# Substitutions in a minibinder against an NADH:ubiquinone oxidoreductase subunit

The target was the NADH:ubiquinone oxidoreductase 30kDa subunit domain-containing protein from Nitrososphaerota.

Target sequence: MTWERLRKIIDDVKEKFGEDLVREVYVEGKIAKIVVKKEFIVEVARYLRDTHGFDHVKGVTGVDLSRLREGGGPYIEVLYHLGSLEDQELNDVILNISVLLDIENPTVSSLYSIWPSVEFHEREVYDMLGVIFNGHPKLERILLPEYWMDIPPLRKEYKVPGRE

Starting binder sequence: GKRKKKLLKELKKIIKKSVKKAAKKYGKLKEEPLEALLDQLEDHAEFFAENIDADNEKQVKYAKKLAKYIAHKIYRAYEQAFIFH

The two are predicted to dock like this:
Amino acid sequence: MTWERLRKIIDDVKEKFGEDLVREVYVEGKIAKIVVKKEFIVEVARYLRDTHGFDHVKGVTGVDLSRLREGGGPYIEVLYHLGSLEDQELNDVILNISVLLDIENPTVSSLYSIWPSVEFHEREVYDMLGVIFNGHPKLERILLPEYWMDIPPLRKEYKVPGRE
Amino acid sequence: GKRKKKLLKELKKIIKKSVKKAAKKYGKLKEEPLEALLDQLEDHAEFFAENIDADNEKQVKYAKKLAKYIAHKIYRAYEQAFIFH
């Protein structure tokens, strides 16, 4: 398997949507990352699923970039770690798509309609970082096992920066 | 109280241990991103200690498992997002 497939996929996505909407961060071997404007994340995700066979989300991760002195900013970054279960050439490929959300209004469309497997992953990001995923079918706190007590709402997580 | 302070100390220890394991698996972060990561994780540990019943062993056990999981996920996100590429 050559790296040419992943490079071609990224070039195609950039041509399809334009570099104003999709910015390449890196393509290194079998791992790549792009940043997508949040208003187009569903369209880009659908295109990656339907045209390029990314049928699986390995995980969803949030990063508070406001804690960095350099290379950061007033954003929460949400990363979707994409892969493919059905395409053998993509079996060990990871395509990271990310959105940067204003830390004072961290809202983005859920990708549940594209990959239902993000359901709990998006809830974790909501729970830990306060990101609102519009259209998520059950955007609630992560529920404890049935023998566990309810945990209070996450209001304090919205005030985590600084603690002074 | 006293049990919440003990839980917070334990969660911070778990976080530091988990970050060391993640660094071996994914590669070391530079000093500033690592400090930002640890600060974020400590704020999450404080949130857990404030919002669970420290006398409930099942809640405490769950909080410890969650701390390990979150430390691993956030470490990988920092490593993949901006810092080593």
């Amino acid at each position: 398997m050559t790296w040419e497939r992943l490079r071609k996929i990224i070039d195609d996505v950039k041509e399809k949507f334009g570099e104003d909407l999709v910015r390449e961060v890196y393509v290194e071997g079998k791992i790549a990352k792009i940043v997508v404007k949040k208003e187009f994340i569903v369209e880009v995700a659908r295109y990656l699923r339907d045209t390029h066979g990314f049928d699986h989300v390995k995980g969803v991760t949030g990063v508070d970039l406001s804690r960095l002195r350099e290379g950061g900013g007033p954003y929460i970054e949400v990363l979707y770690h994409l892969g493919s279960l059905e395409d053998q050439e993509l079996n060990d490929v990871i395509l990271n798509i990310s959105v940067l959300l204003d830390i004072e209004n961290p809202t983005v469309s859920s990708l549940y309609s594209i990959w239902p497997s993000v359901e709990f992953h998006e809830r974790e990001v909501y729970d830990m970082l306060g990101v609102i995923f519009n259209g998520h079918p059950k955007l609630e706190r992560i529920l404890l096992p049935e023998y566990w007590m309810d945990i209070p709402p996450l209001r304090k997580e919205y005030k985590v920066p600084g603690r002074e | 109280g006293k049990r919440k302070k003990k839980l917070l100390k334990e969660l911070k220890k778990i976080i530091k241990k988990s970050v060391k394991k993640a660094a071996k698996k994914y590669g070391k972060l530079k000093e500033e991103p690592l400090e930002a990561l640890l600060d974020q994780l400590e704020d999450h540990a404080e949130f857990f200690a404030e919002n669970i019943d420290a006398d409930n062993e099942k809640q405490v056990k769950y909080a410890k498992k969650l701390a390990k999981y979150i430390a691993h996920k956030i470490y990988r996100a920092y490593e993949q997002a901006f810092i080593f590429h």

All structures and binding effects described here were computed rather than measured.

## Design 1: I83R

With I83R, in the binder's C-terminal loop, predicted binding was far stronger. The starting binder could not be placed reliably, whereas Arg83 now lay against target Tyr26 and Ile31. Arginine's long side chain may have covered these strand residues while keeping its charge in water. This design became the running best.

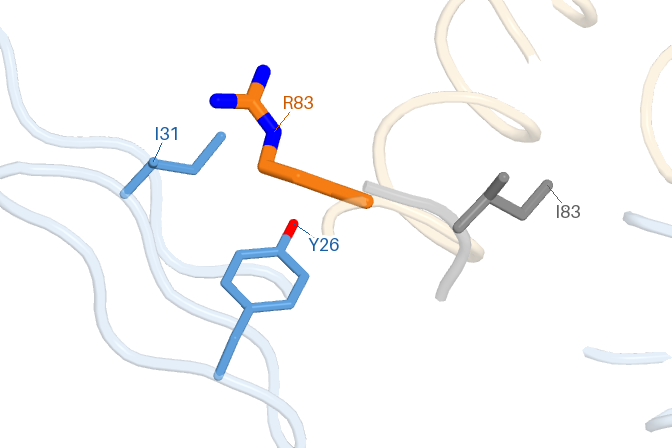
I83R with target Tyr26 and Ile31 in blue, the old side chain in gray and the new in orange, the old binder overlaid on the new pose. Throughout, dashed lines are the polar contacts of just the one model drawn; a bond that most other predictions lack is treated as absent in the text.

## Design 2: H44F, Q59H, R83P

Together, H44F, Q59H and R83P underperformed the running best in silico and were dropped. Binder residue 44 traded target Met128 and Leu129 for Leu154, and binder His59 hydrogen-bonded to target Trp148. Pro83, however, only grazed target Val25 and Tyr26, while binder Gln40 and Gln80 lost hydrogen bonds. Removing the arginine's packing may have contributed, though it was not isolated.

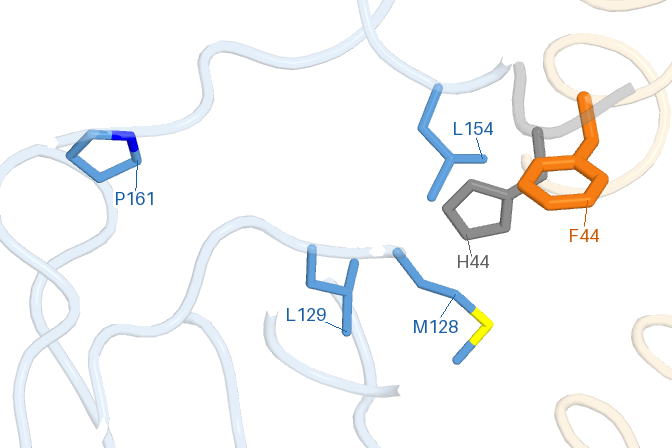
H44F with target Met128, Leu129, Leu154 and Pro161.

## Design 3: R76F

R76F, in binder helix 3, was superior by the score and joined I83R in the running best. Arg76 had hardly reached target Ile94, whereas Phe76 rested on target His81. This aromatic contact apparently outweighed the loss of binder Gln80's hydrogen bond to the same histidine.

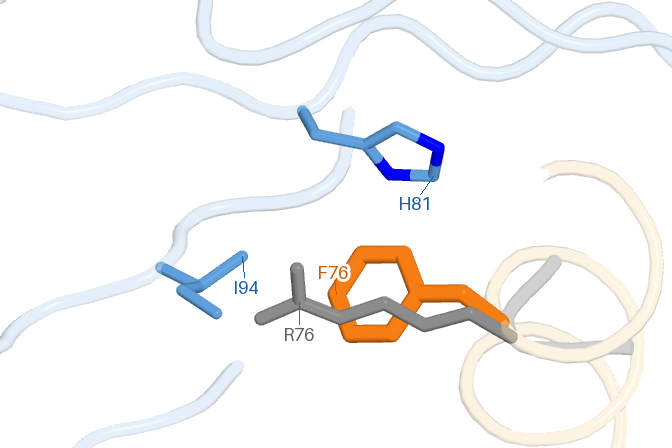
R76F with target His81 and Ile94.

## Design 4: I52K

I52K, in the loop between binder helices 2 and 3, weakened predicted binding. Ile52 had packed against target Leu144, but Lys52 only brushed target Pro145, and distant contacts also disappeared. A flexible, charged side chain probably suited this nonpolar patch poorly, and isoleucine stayed.

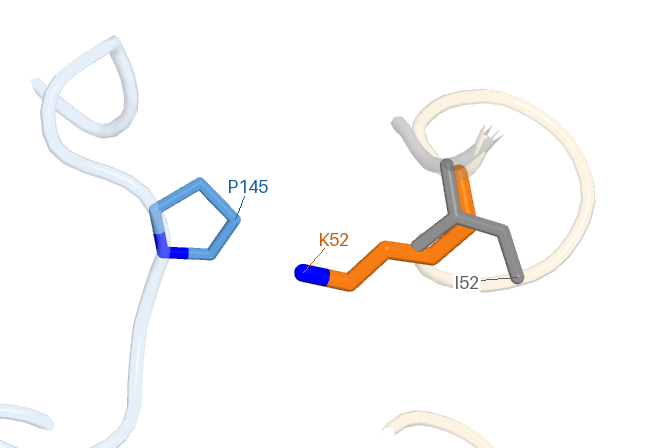
I52K with target Pro145, the old binder overlaid on the new pose.

## Design 5: A36Y

The helix 2 substitution A36Y was far inferior by the score and was discarded. Tyrosine touched target Arg67 and Leu68, as alanine had, but binder Asp39 and Gln40 lost contacts with Arg67, and binder Phe82 left target Val63. The ring may have wedged apart a closely fitting region.

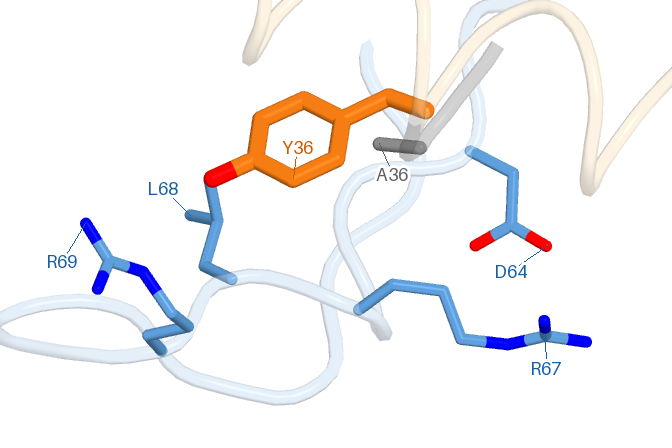
A36Y with target Asp64, Arg67, Leu68 and Arg69.

## Design 6: Q80F

Q80F, in helix 3, probably underperformed in silico and was not kept. Phenylalanine preserved the backbone hydrogen bond to target Tyr26 and added packing against Ile31 and Ile94, but could not reproduce glutamine's hydrogen bond to target Asn96. The pose also shifted, so any penalty was hard to assign to that bond alone.

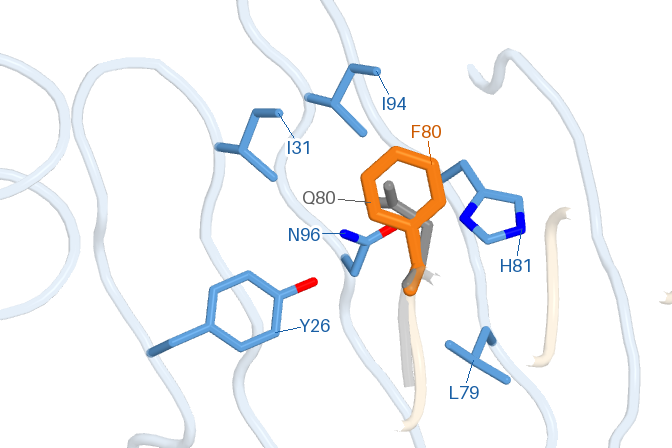
Q80F with target Tyr26, Ile31, Ile94 and Asn96.

## Design 7: K58F, A77S, F82M

Predicted binding was weaker with K58F, A77S and F82M, all in helix 3, and none was retained. Phe58 found no lasting partner, while Ser77 added a hydrogen bond to target Thr61. Met82 kept target Leu68 but lost Val63 and Leu65, suggesting that a ring covered this hydrophobic patch better. The individual effects remained unresolved.

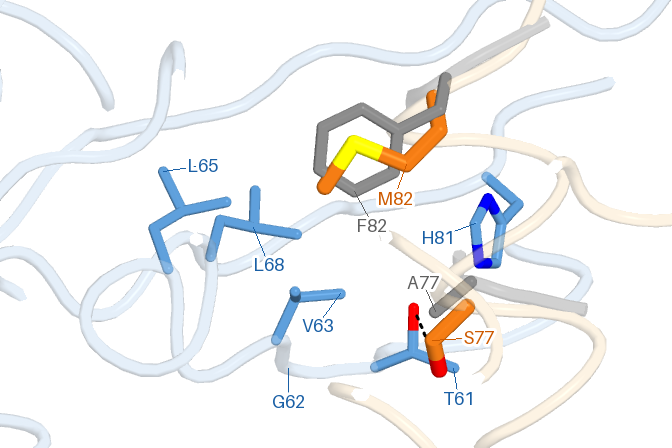
A77S and F82M with target Thr61, Val63, Leu65 and Leu68.

## Design 8: Q40R, N51L, Q59M

The combination of Q40R, N51L and Q59M was inferior by the score, leaving the running best unchanged. Binder Gln40 had hydrogen-bonded to the target backbone at Gly62 and Asp64. Arg40 instead formed a salt bridge with Asp64, but sat near target Arg67, where repulsion may have offset the gain. Binder Leu51 made no consistent contact, and residue 59 moved from target Trp148 to Ile151.

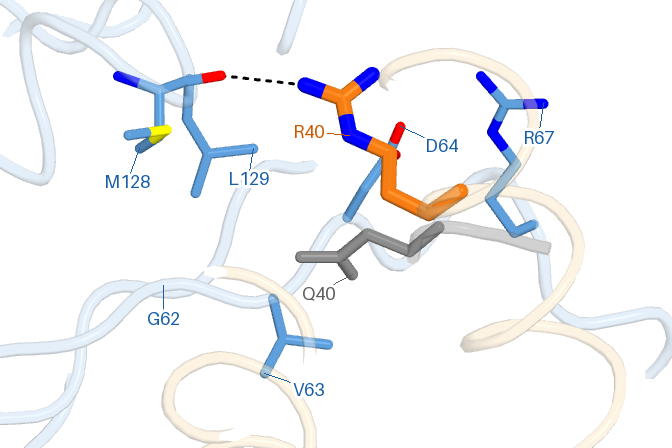
Q40R with target Gly62, Asp64 and Arg67.

## Design 9: H44F

Alone, H44F in helix 2 left predicted binding about the same and was not adopted. Phenylalanine kept histidine's contact with target Met128 and added Pro153 and Leu154. Meanwhile, binder Asp39 lost its backbone hydrogen bond to target Arg67, and binder Glu32 approached the similarly charged target Glu70. Gains and losses may have cancelled.

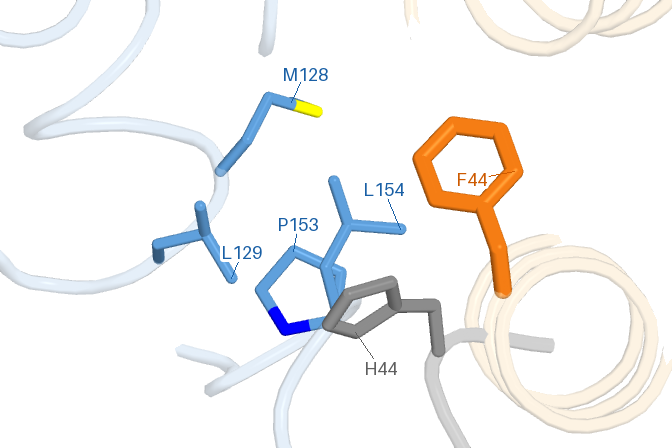
H44F with target Met128, Leu129, Pro153 and Leu154.

## Design 10: Q59L, A77Q, A81N

Q59L, A77Q and A81N, in helix 3, underperformed by a wide margin in silico and were dropped. The original residues had contacted target Trp148, Thr61 and Lys33, respectively. The variant had no reliable pose, so its contacts could not explain the result, although crowding at the two alanine sites was plausible.

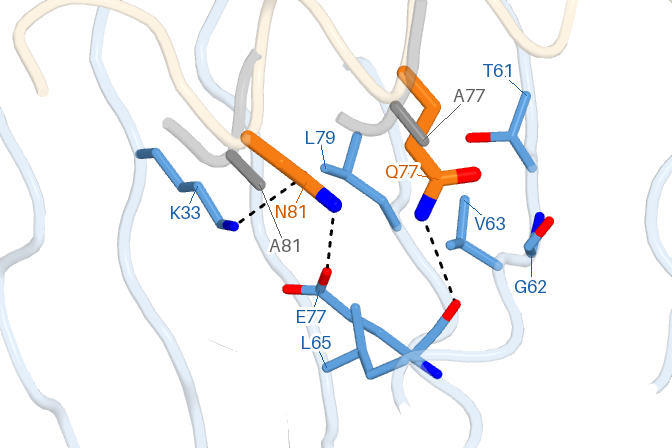
A77Q and A81N with target Lys33, Thr61, Val63 and Leu79.

## Design 11: F48E, K58I, Q80R

With F48E, K58I and Q80R, predicted binding was much weaker, and the running best stood. Binder Phe48 had lightly touched target Leu143 and Leu144, whereas Glu48 lay against target Trp148. Ile58 had no steady partner, and Arg80 lacked glutamine's hydrogen bond to target Asn96. Placing charges against largely nonpolar surfaces may have been costly, but no single substitution could be blamed.

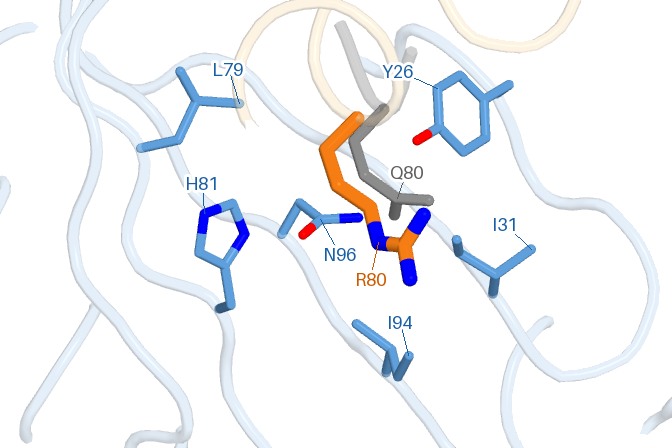
Q80R with target Tyr26, Ile31, His81 and Asn96.

## Design 12: A81F

A81F, in helix 3, was far inferior by the score and was not kept. The ring reached target Leu65, Leu68 and Gly71, but the backbone hydrogen bond to target Lys33 vanished, and binder Phe82 lost target Val63 and Leu65. The new ring seemed to compete with its neighbor for the same patch.

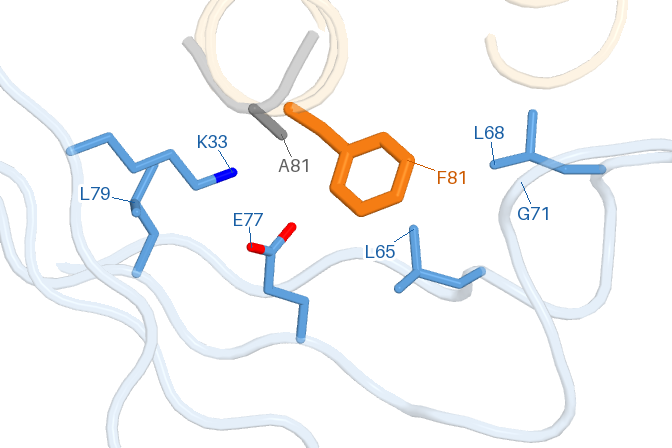
A81F with target Lys33, Leu65, Leu68 and Gly71.

## Design 13: H44F, F47L, I74Q

H44F and F47L in helix 2, with I74Q in helix 3, far outperformed the running best in silico, and all three were carried forward. Binder residue 44 moved from target Met128 to Pro153 and Leu154, and residue 47 from target Leu144 to Trp148 and Pro153. Ile74 had only skimmed target Thr61 and Gly62, whereas Gln74 hydrogen-bonded to the Gly62 backbone and packed against Leu154.

All three thus converged on one target loop. Since H44F alone had been neutral, the gain apparently required at least one of the other substitutions, perhaps acting together with it.

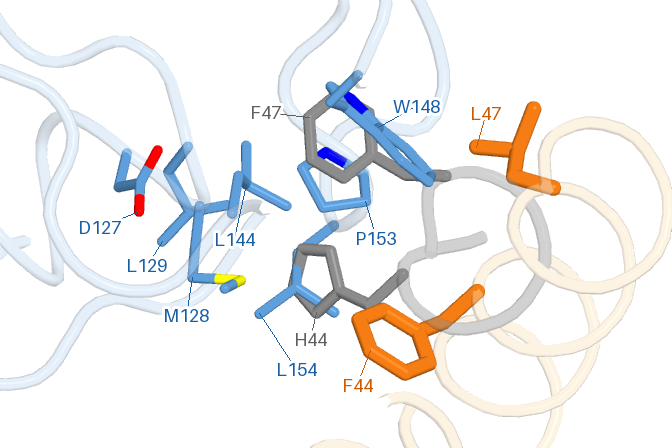
F47L and H44F with target Met128, Leu144, Trp148, Pro153 and Leu154.

## Design 14: E32Y, Q80F, A81M

E32Y, Q80F and A81M gave weaker predicted binding than the new running best and were discarded. Tyr32 removed a negative charge beside target Glu70 but lost contact with Leu68. Phe80 and Met81 packed more broadly while giving up hydrogen bonds to target Asn96 and Lys33, respectively. Binder Ala36 and Phe82 also lost packing, suggesting that the added bulk disturbed the surrounding fit.

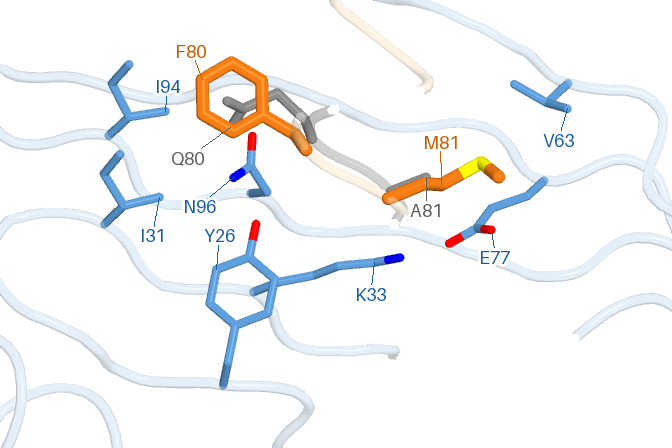
Q80F and A81M with target Tyr26, Ile31, Lys33, Val63 and Asn96.

## Design 15: K73Y

K73Y, in helix 3, was about level by the score, so lysine stayed. Lys73 had packed against target Thr61 and formed a salt bridge with Glu124, whereas tyrosine merely grazed Thr61. Either the bridge contributed little, or a new contact between binder Asp43 and target Lys159 may have compensated.

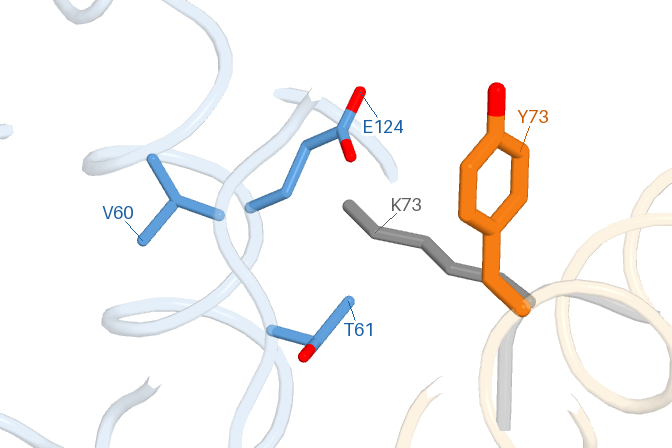
K73Y with target Val60, Thr61 and Glu124.

## What the predictions favored

Design 13 was the best overall. It carried H44F, F47L, I74Q, R76F and I83R, and its predicted binding was far stronger than the starting binder's.

Final binder sequence: GKRKKKLLKELKKIIKKSVKKAAKKYGKLKEEPLEALLDQLEDFAELFAENIDADNEKQVKYAKKLAKYIAHKQYFAYEQAFRFH

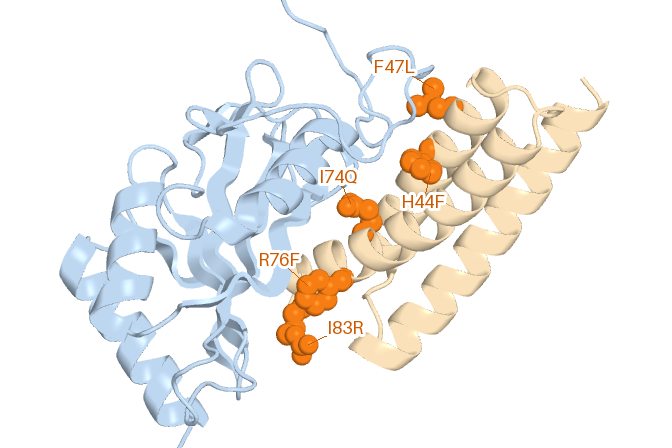
The final complex, with the target pale blue, the binder pale orange and side chains differing from the start as orange spheres.

Binder helices 2 and 3 and the C-terminal loop carried most of the modelled interface. Against the target's strands, the predictions favored arginine at binder position 83, over Tyr26 and Ile31, and phenylalanine at 76, over His81, each supported by a single substitution. Around target Trp148, Pro153 and Leu154, they favored hydrophobic Phe44 and Leu47 with hydrogen-bonding Gln74 as a set.

Elsewhere in the binder, they favored nonpolar Ile52 and, less certainly, aromatic Phe82 on target Val63, Leu65 and Leu68, along with the hydrogen-bonding amides of Gln40 and Gln80. Position 73 tolerated losing its salt bridge. The predictions disfavored large rings in place of Ala36 or Ala81, lysine at 52, and extra packing that came at the expense of neighboring contacts.